User: What surface does this minibinder cover on large ribosomal subunit protein uL23?

Target: MKDPRDIIKRPIITENTMNLIGQKKYTFEVDVKANKTEVKDAVEKIFGVKVEKVNIMNYKGKFKRVGRYSGYTNRRKKAIVTLTPDSKEIELFEV

Starting binder: SIFEELSREMMEALVRYRGDSEELLRVVRRLDRRLDRDPSVKTLNKLRFKILMLRVVLRRMSPDDPYVREVEREIRRLRREAAALQ

The two are predicted to dock like this:
């Protein structure tokens, strides 16, 4: 069984993701190998909430140049987690 | 974005936190003012972010901390304001 903290890396907090909180939607960076079921189970275990659904978004990273060095940043996977209407809120600043 | 900047500063303050809740709350108030001054951020999202910051402060505080009740009261106030805008 994977540790939930290995699956849920950190919250993503932007103007767009703050808008989604009003709809009980929370956005996280997650392990690039995680599937929807693993994300749902991890969020429910970590935060003690009820998850209705999970939407996954994959990002390949960005090409960057720093001085004479260049390369891609790490791949990222994001998950938008929708809570049931009767669920409590998620505590987003858990480190 | 402003949220990325504020989140980074909040996390740095939490790393430095050694039980001085007054200092941590001074950081939160500074971030609140910076957020309030940004005209590009919706009022509802300002309230939501303020609530997020205070909730983590509350989680880090000892249950016996003299500021616990004030933080709890402020969170309730902000939640009422946010609900009124929805």
């Amino acid at each position: 069984m994977k540790d939930p903290r290995d699956i849920i890396k950190r919250p993503i907090i932007t103007e767009n993701t703050m808008n989604l909180i009003g709809q009980k939607k929370y956005t996280f960076e997650v392990d690039v190998k995680a599937n929807k079921t693993e994300v749902k189970d991890a969020v429910e275990k970590i935060f003690g909430v009820k998850v209705e659904k999970v939407n996954i978004m994959n990002y390949k990273g960005k090409f960057k140049r720093v001085g004479r060095y260049s390369g891609y940043t790490n791949r990222r996977k994001k998950a938008i987690v929708t809570l049931t209407p009767d669920s409590k809120e998620i505590e987003l600043f858990e480190v | 974005s402003i949220f990325e900047e504020l989140s980074r500063e909040m996390m740095e303050a939490l790393v430095r936190y050694r039980g001085d809740s007054e200092e941590l709350l001074r950081v939160v108030r500074r971030l609140d003012r910076r957020l309030d001054r940004d005209p590009s951020v919706k009022t509802l999202n300002k309230l939501r972010f303020k609530i997020l910051m205070l909730r983590v402060v509350l989680r880090r505080m000892s249950p016996d901390d003299p500021y616990v009740r004030e933080v709890e009261r402020e969170i309730r106030r902000l939640r009422r304001e946010a609900a009124a805008l929805q």

Model: It covers a hydrophobic patch formed by target I13, M18 and F93, bordered by E15 and N19 on a helix and by the acidic loop from E89 to E94. Binder helices 1 and 3 supply most of the contacts. All structures and effects here are computed, and none is measured. Each mutant is built on and compared with the incumbent, the best design so far.

User: What does N45M do?

Model: Predicted binding is reduced. On helix 3, binder N45 hydrogen-bonds to target E15 and N19 and rests against M18. Methionine lacks the amide for those bonds, a plausible cause, though the mutant cannot be placed reliably on the target.

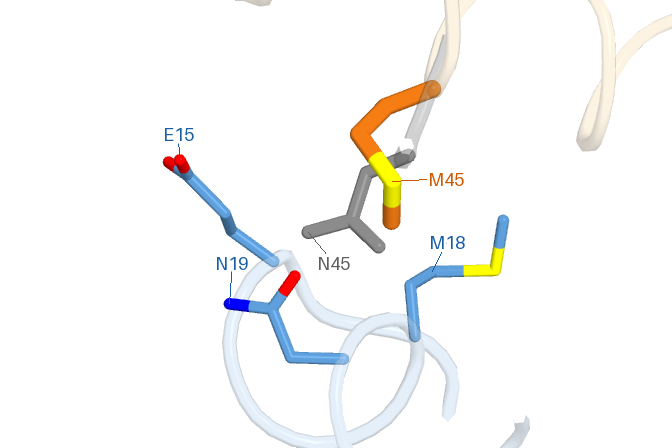
N45M beside target E15, M18 and N19, with the old side chain gray, the new one orange and target residues blue. Only one of the repeated predictions is pictured each time, with dashes for its possible hydrogen bonds; the text counts only contacts that most of the models share.

User: And S7L with F49I?

Model: Predicted binding is greatly reduced. Binder S7, on helix 1, grazes target I13 and F93, while F49, on helix 3, lies against I13, M18 and F93. Crowding at 7 or loss of the aromatic ring could each hurt, but the pair yields no dependable pose and the blame cannot be divided.

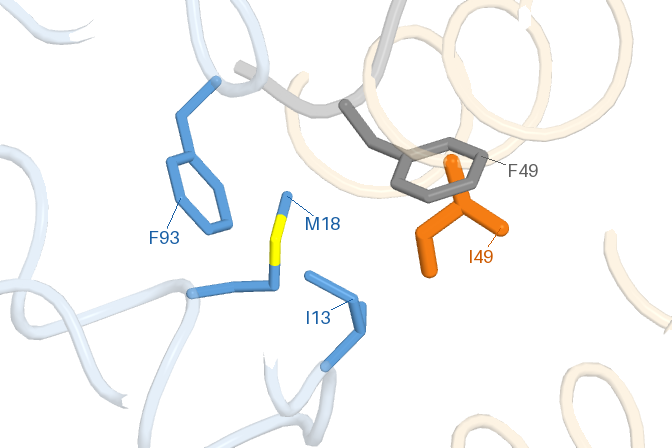
F49I with target I13, M18 and F93.

User: What about L52Q?

Model: It greatly improves predicted binding and becomes the incumbent. On helix 3, leucine contacts target M18 and F93. Glutamine keeps the F93 contact, lies against L92 and hydrogen-bonds to the backbone of I90 and L92. Its amide probably secures the target loop through backbone groups that leucine cannot satisfy. Elsewhere, binder E4 and S7 settle against target T14 and I13, and binder K42 bonds to target N19.

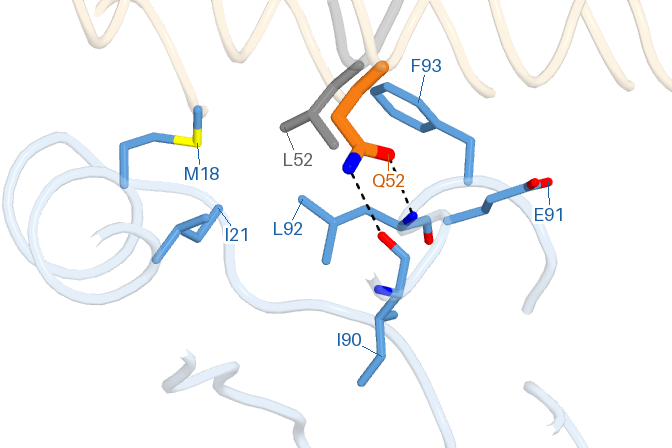
L52Q among target M18, I21, I90, E91, L92 and F93.

User: How do V41A and V56A fare together?

Model: Predicted binding improves, and both are carried forward. In a binder loop, V41 has no stable target contact, whereas A41 brushes target E15. On helix 3, position 56 meets target F93 with either side chain, and binder L14 now reaches that ring too. Less bulk may allow a closer fit, but neither mutation can be credited alone.

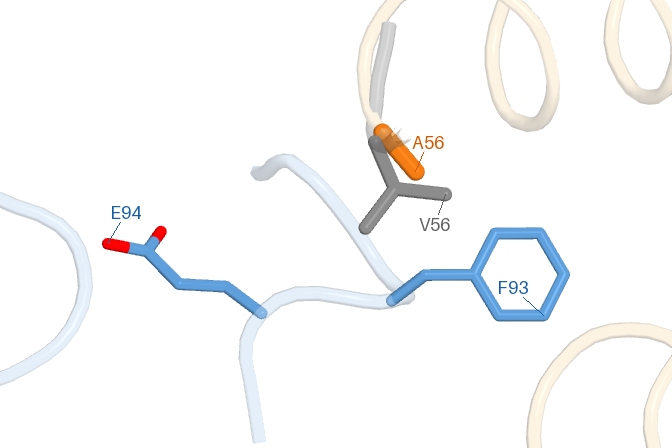
V56A near target F93 and E94.

User: What happens with A41Y?

Model: This reduces predicted binding. Tyrosine turns a glancing contact with target E15 into a fuller one, and binder K42 regains a hydrogen bond to target N19 that the incumbent lacks. Those gains do not explain the decline.

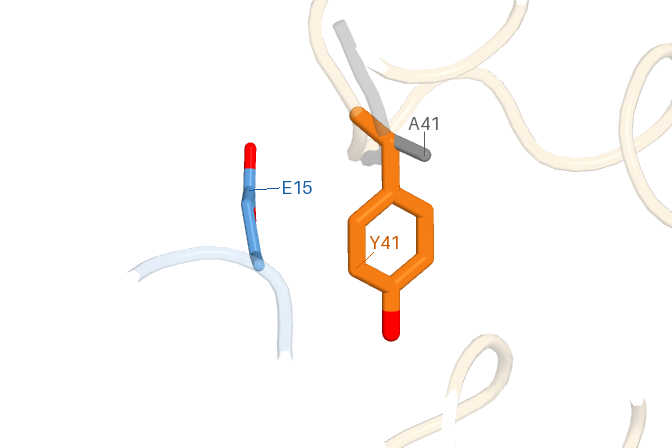
A41Y next to target E15.

User: And A56G?

Model: Predicted binding is essentially unchanged, so A56 stays. Without the methyl group, this position only skims target F93, suggesting that alanine's contact with the ring contributes little.

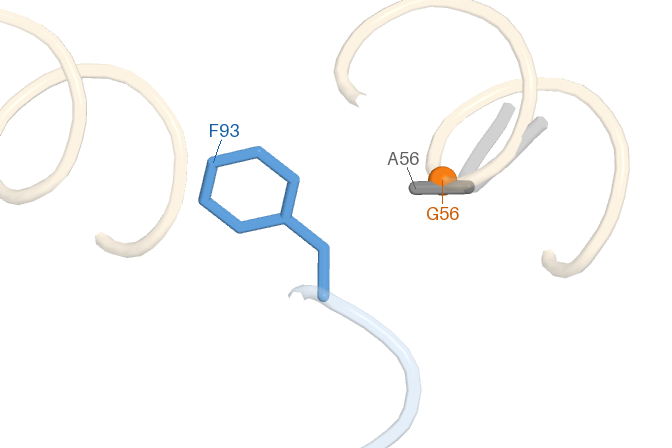
A56G beside target F93.

User: What comes of N45V with R59K?

Model: The pair sharply reduces predicted binding. Valine touches target E15, M18 and N19 but gives up asparagine's hydrogen bonds. Further along helix 3, lysine keeps arginine's salt bridges to target E91 and E94, with less packing against E94. Binder F3 also parts from target M18. The lost hydrogen bonds are a likely cause, consistent with N45M, although neither mutation is isolated.

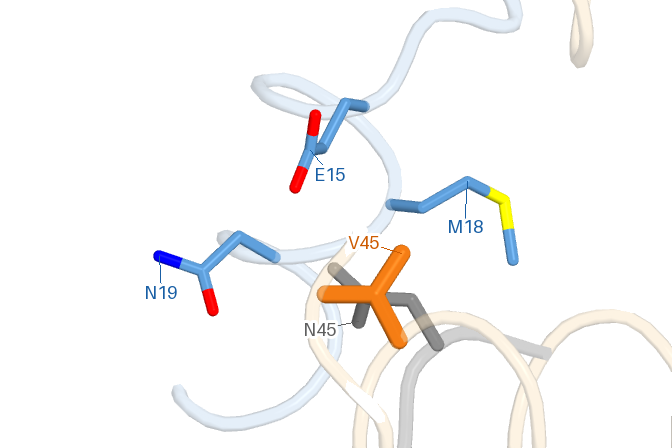
N45V with target E15, M18 and N19.

User: What does R77E do?

Model: Predicted binding stays about level, and the incumbent stands. Neither side chain at this helix 4 position keeps contact with the target, which is probably why reversing the charge matters little.

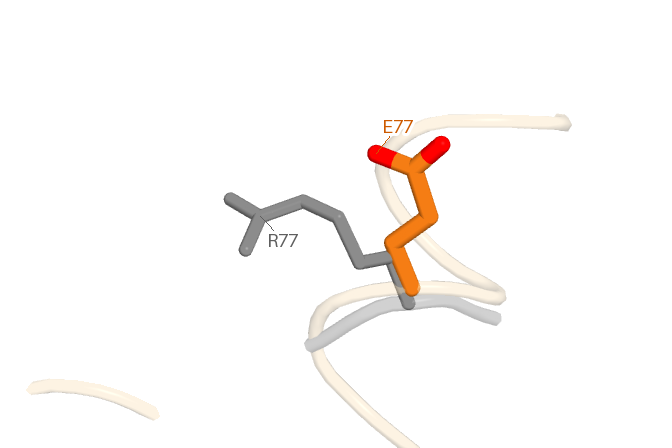
R77E, with no target residue near enough to draw.

User: How about S7K?

Model: There is a large reduction in predicted binding. Like serine, lysine sits against target I13 and F93, but it brings a long, charged side chain to a hydrophobic patch. Despite some new contacts elsewhere, binder Q52 loses its bond to the target I90 backbone, and binder R55 and R59 lose packing against target E91 and E94, respectively. The extra bulk may disturb the hold on that loop.

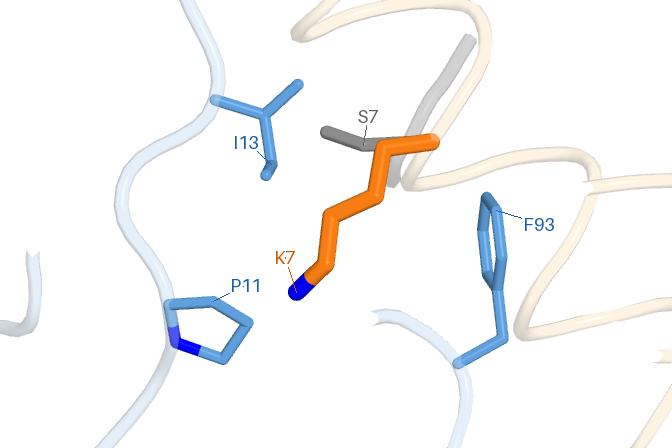
S7K near target P11, I13 and F93.

User: And S7M?

Model: Predicted binding is reduced, though less than with lysine. Methionine also contacts target I13 and F93. Binder M53 gains contact with that ring, while binder F3 loses target T14. Since even an uncharged, hydrophobic replacement does worse than serine, space seems limited here.

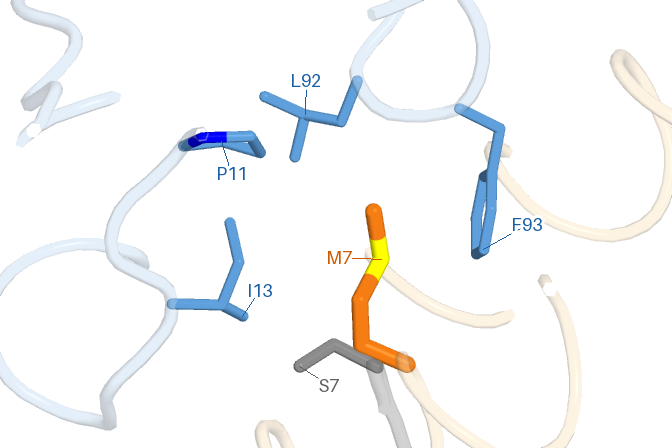
S7M among target P11, I13, L92 and F93.

User: What is the effect of A41H?

Model: It reduces predicted binding. Histidine presses on target E15 more than alanine does, and the salt bridge from binder R79 to target E89 disappears. Together with tyrosine, this suggests that bulky rings suit this loop position poorly.

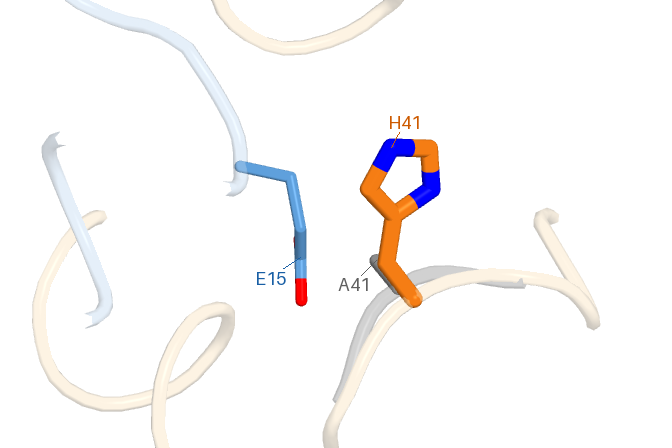
A41H beside target E15.

User: What about S1D?

Model: Predicted binding is improved, making this mutant the incumbent. At the binder's N-terminus, serine only grazes target I13, T14 and E15. Aspartate rests on T14 and hydrogen-bonds to the E15 backbone. Backbone NH groups at the start of a helix are good partners for a carboxylate, which may explain why an acid works beside a glutamate. Meanwhile, binder M53 gains packing with target F93, and binder N45 loses packing with target N19.

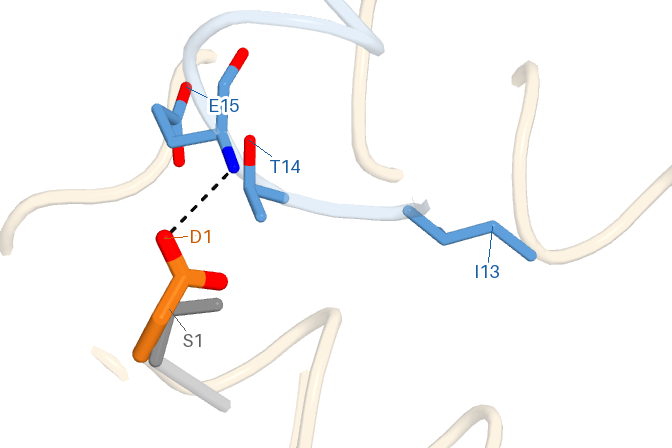
S1D with target I13, T14 and E15.

User: How do R48Y and A56K fare?

Model: Together they greatly reduce predicted binding. On helix 3, R48 lightly touches target M18, I21 and G22, whereas tyrosine lies against I21 and G22. K56 keeps the contact with target F93 and adds a bond to its backbone. However, binder R59 and R60 both lose their salt bridges to target E94. That may outweigh the gains, but which mutation is responsible remains open.

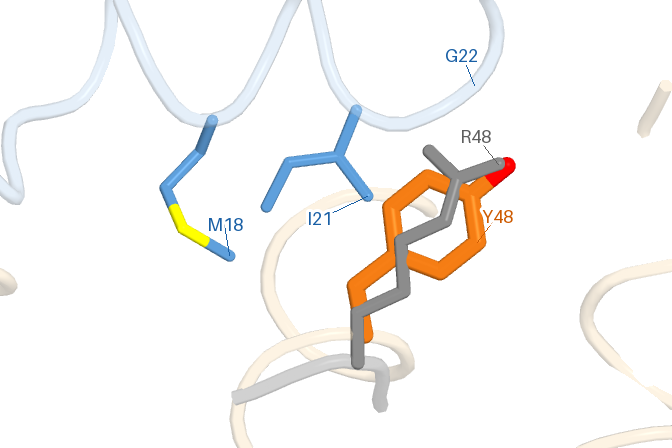
R48Y near target M18, I21 and G22.

User: And P39S?

Model: Predicted binding hardly moves, so proline stays. Neither residue at this loop position engages the target. The salt bridge between binder R59 and target E91 drops out at no evident cost.

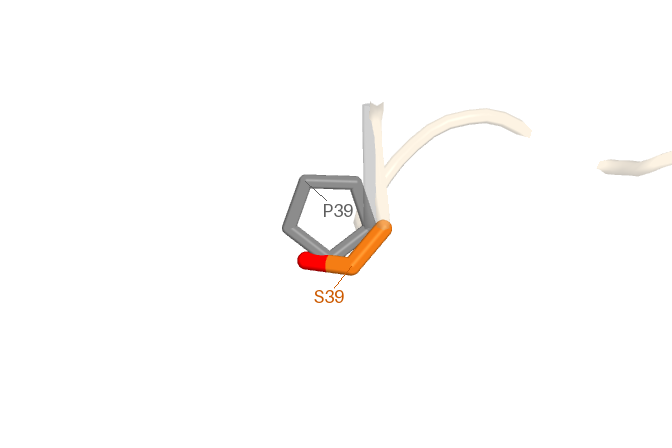
P39S, with no target residue within drawing distance.

User: What does Q52V do?

Model: Predicted binding is reduced. Valine retains contact with target F93 but loses the packing against E91 and L92 and the backbone bonds to I90 and L92. Binder M53, R55 and R59 also lose packing along that loop, supporting the idea that glutamine anchors it.

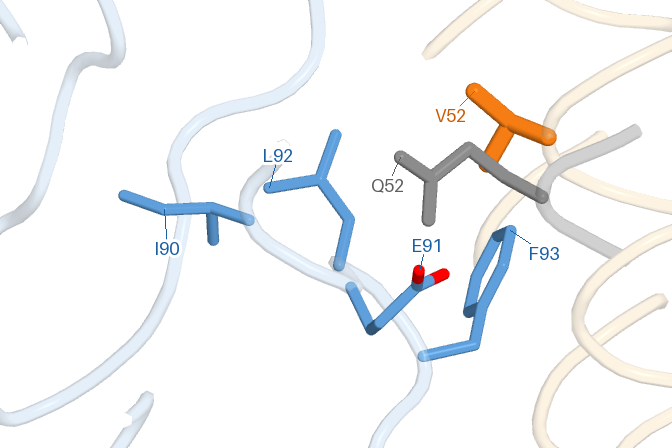
Q52V alongside target I90, E91, L92 and F93.

User: How about R59H?

Model: It leaves predicted binding about the same and is not kept. Histidine still lies against target E94 but lacks arginine's salt bridges to E91 and E94, so those bridges appear dispensable.

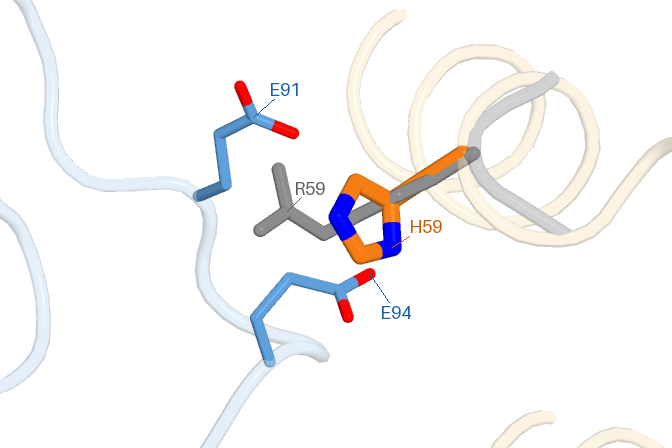
R59H with target E91 and E94.

User: And Q52L?

Model: Predicted binding is greatly reduced. Leucine cannot hydrogen-bond to the backbone of target I90 and L92, and the binder shifts, leaving L52 against target F93 and V95. Binder R48 and I51 also meet V95, while binder F3 loses target I13, and binder S7 and M10 lose target F93. Glutamine thus seems to help position the whole binder.

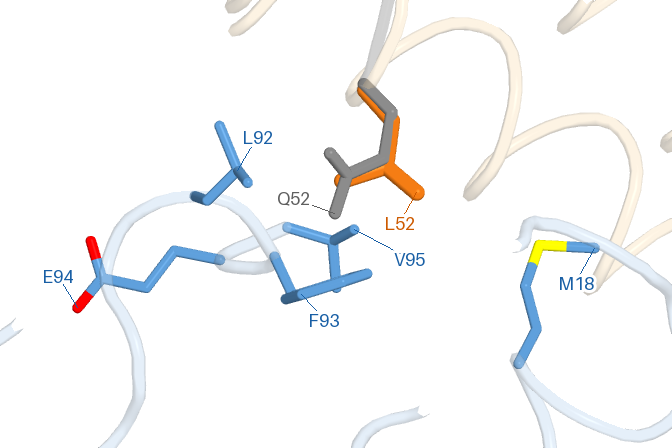
Q52L, with the old binder overlaid on the new pose, near target M18, L92, F93, E94 and V95.

User: What happens with K42F?

Model: Predicted binding is effectively unchanged, and lysine remains. This loop residue bonds to target E15 through its own backbone, so the bond survives the swap. The ring adds contact with target N19, and binder N45 and R48 gain packing with target N19 and I21, without clear benefit.

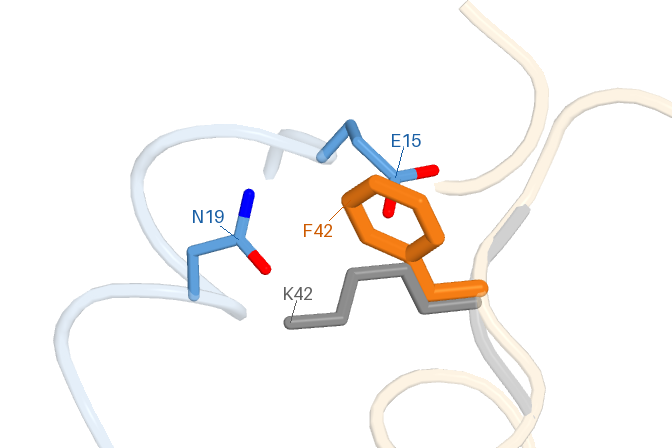
K42F beside target E15 and N19.

User: What about R59Y?

Model: It reduces predicted binding. Like histidine, tyrosine keeps contact with target E94 and forfeits arginine's salt bridges. Here, though, binder R60 also loses its bridge to E94, and binder M53 leaves target F93. Disturbance of these neighbours by the larger ring may account for the difference.

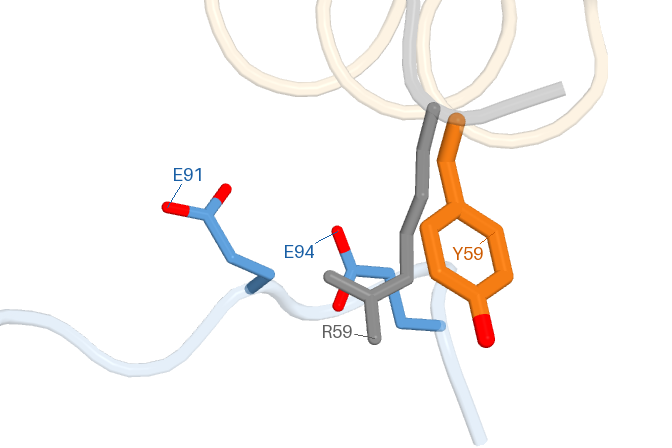
R59Y near target E91 and E94.

User: Which design comes out best overall?

Model: The one carrying S1D, V41A, L52Q and V56A. Its predicted binding is greatly improved over the start, and its interface is modelled with confidence.

Final binder: DIFEELSREMMEALVRYRGDSEELLRVVRRLDRRLDRDPSAKTLNKLRFKIQMLRAVLRRMSPDDPYVREVEREIRRLRREAAALQ

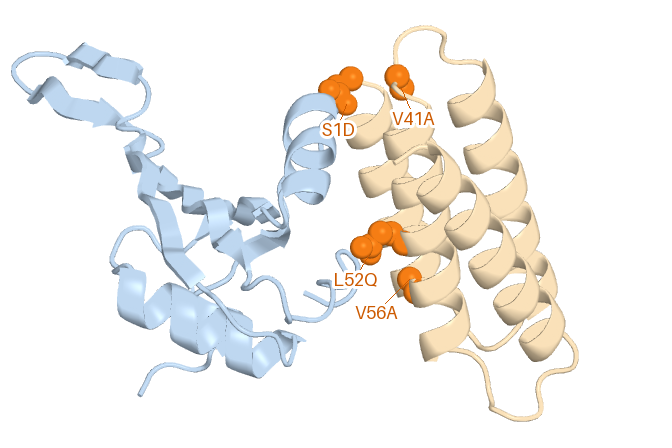
The final complex, with the target pale blue, the binder pale orange and side chains that differ from the start as orange spheres.

User: What does this target want from a binder?

Model: The predictions favor hydrophobic cover with well-placed hydrogen bonds around it. Binder F3 and F49 cover target I13 and M18, while binder M10, M11, L14, F49 and M53 surround target F93, although none of these is varied alone.

The clearest preference is for glutamine at binder 52, bonding to the backbone of target I90 and L92. Aspartate at binder 1 is favored for reaching the target E15 backbone, and asparagine at 45 for bonding to target E15 and N19. Small residues suit binder 7 and 41, and alanine or glycine serves at 56. Binder R55, R59 and R60 complement target E91 and E94, though histidine does about as well at 59.

The predictions disfavor hydrophobic replacements for the amides at binder 45 and 52, long side chains at 7 (especially lysine), rings at 41, tyrosine at 59, and the pairs S7L with F49I and R48Y with A56K. Extra contact alone does not reliably improve predicted binding.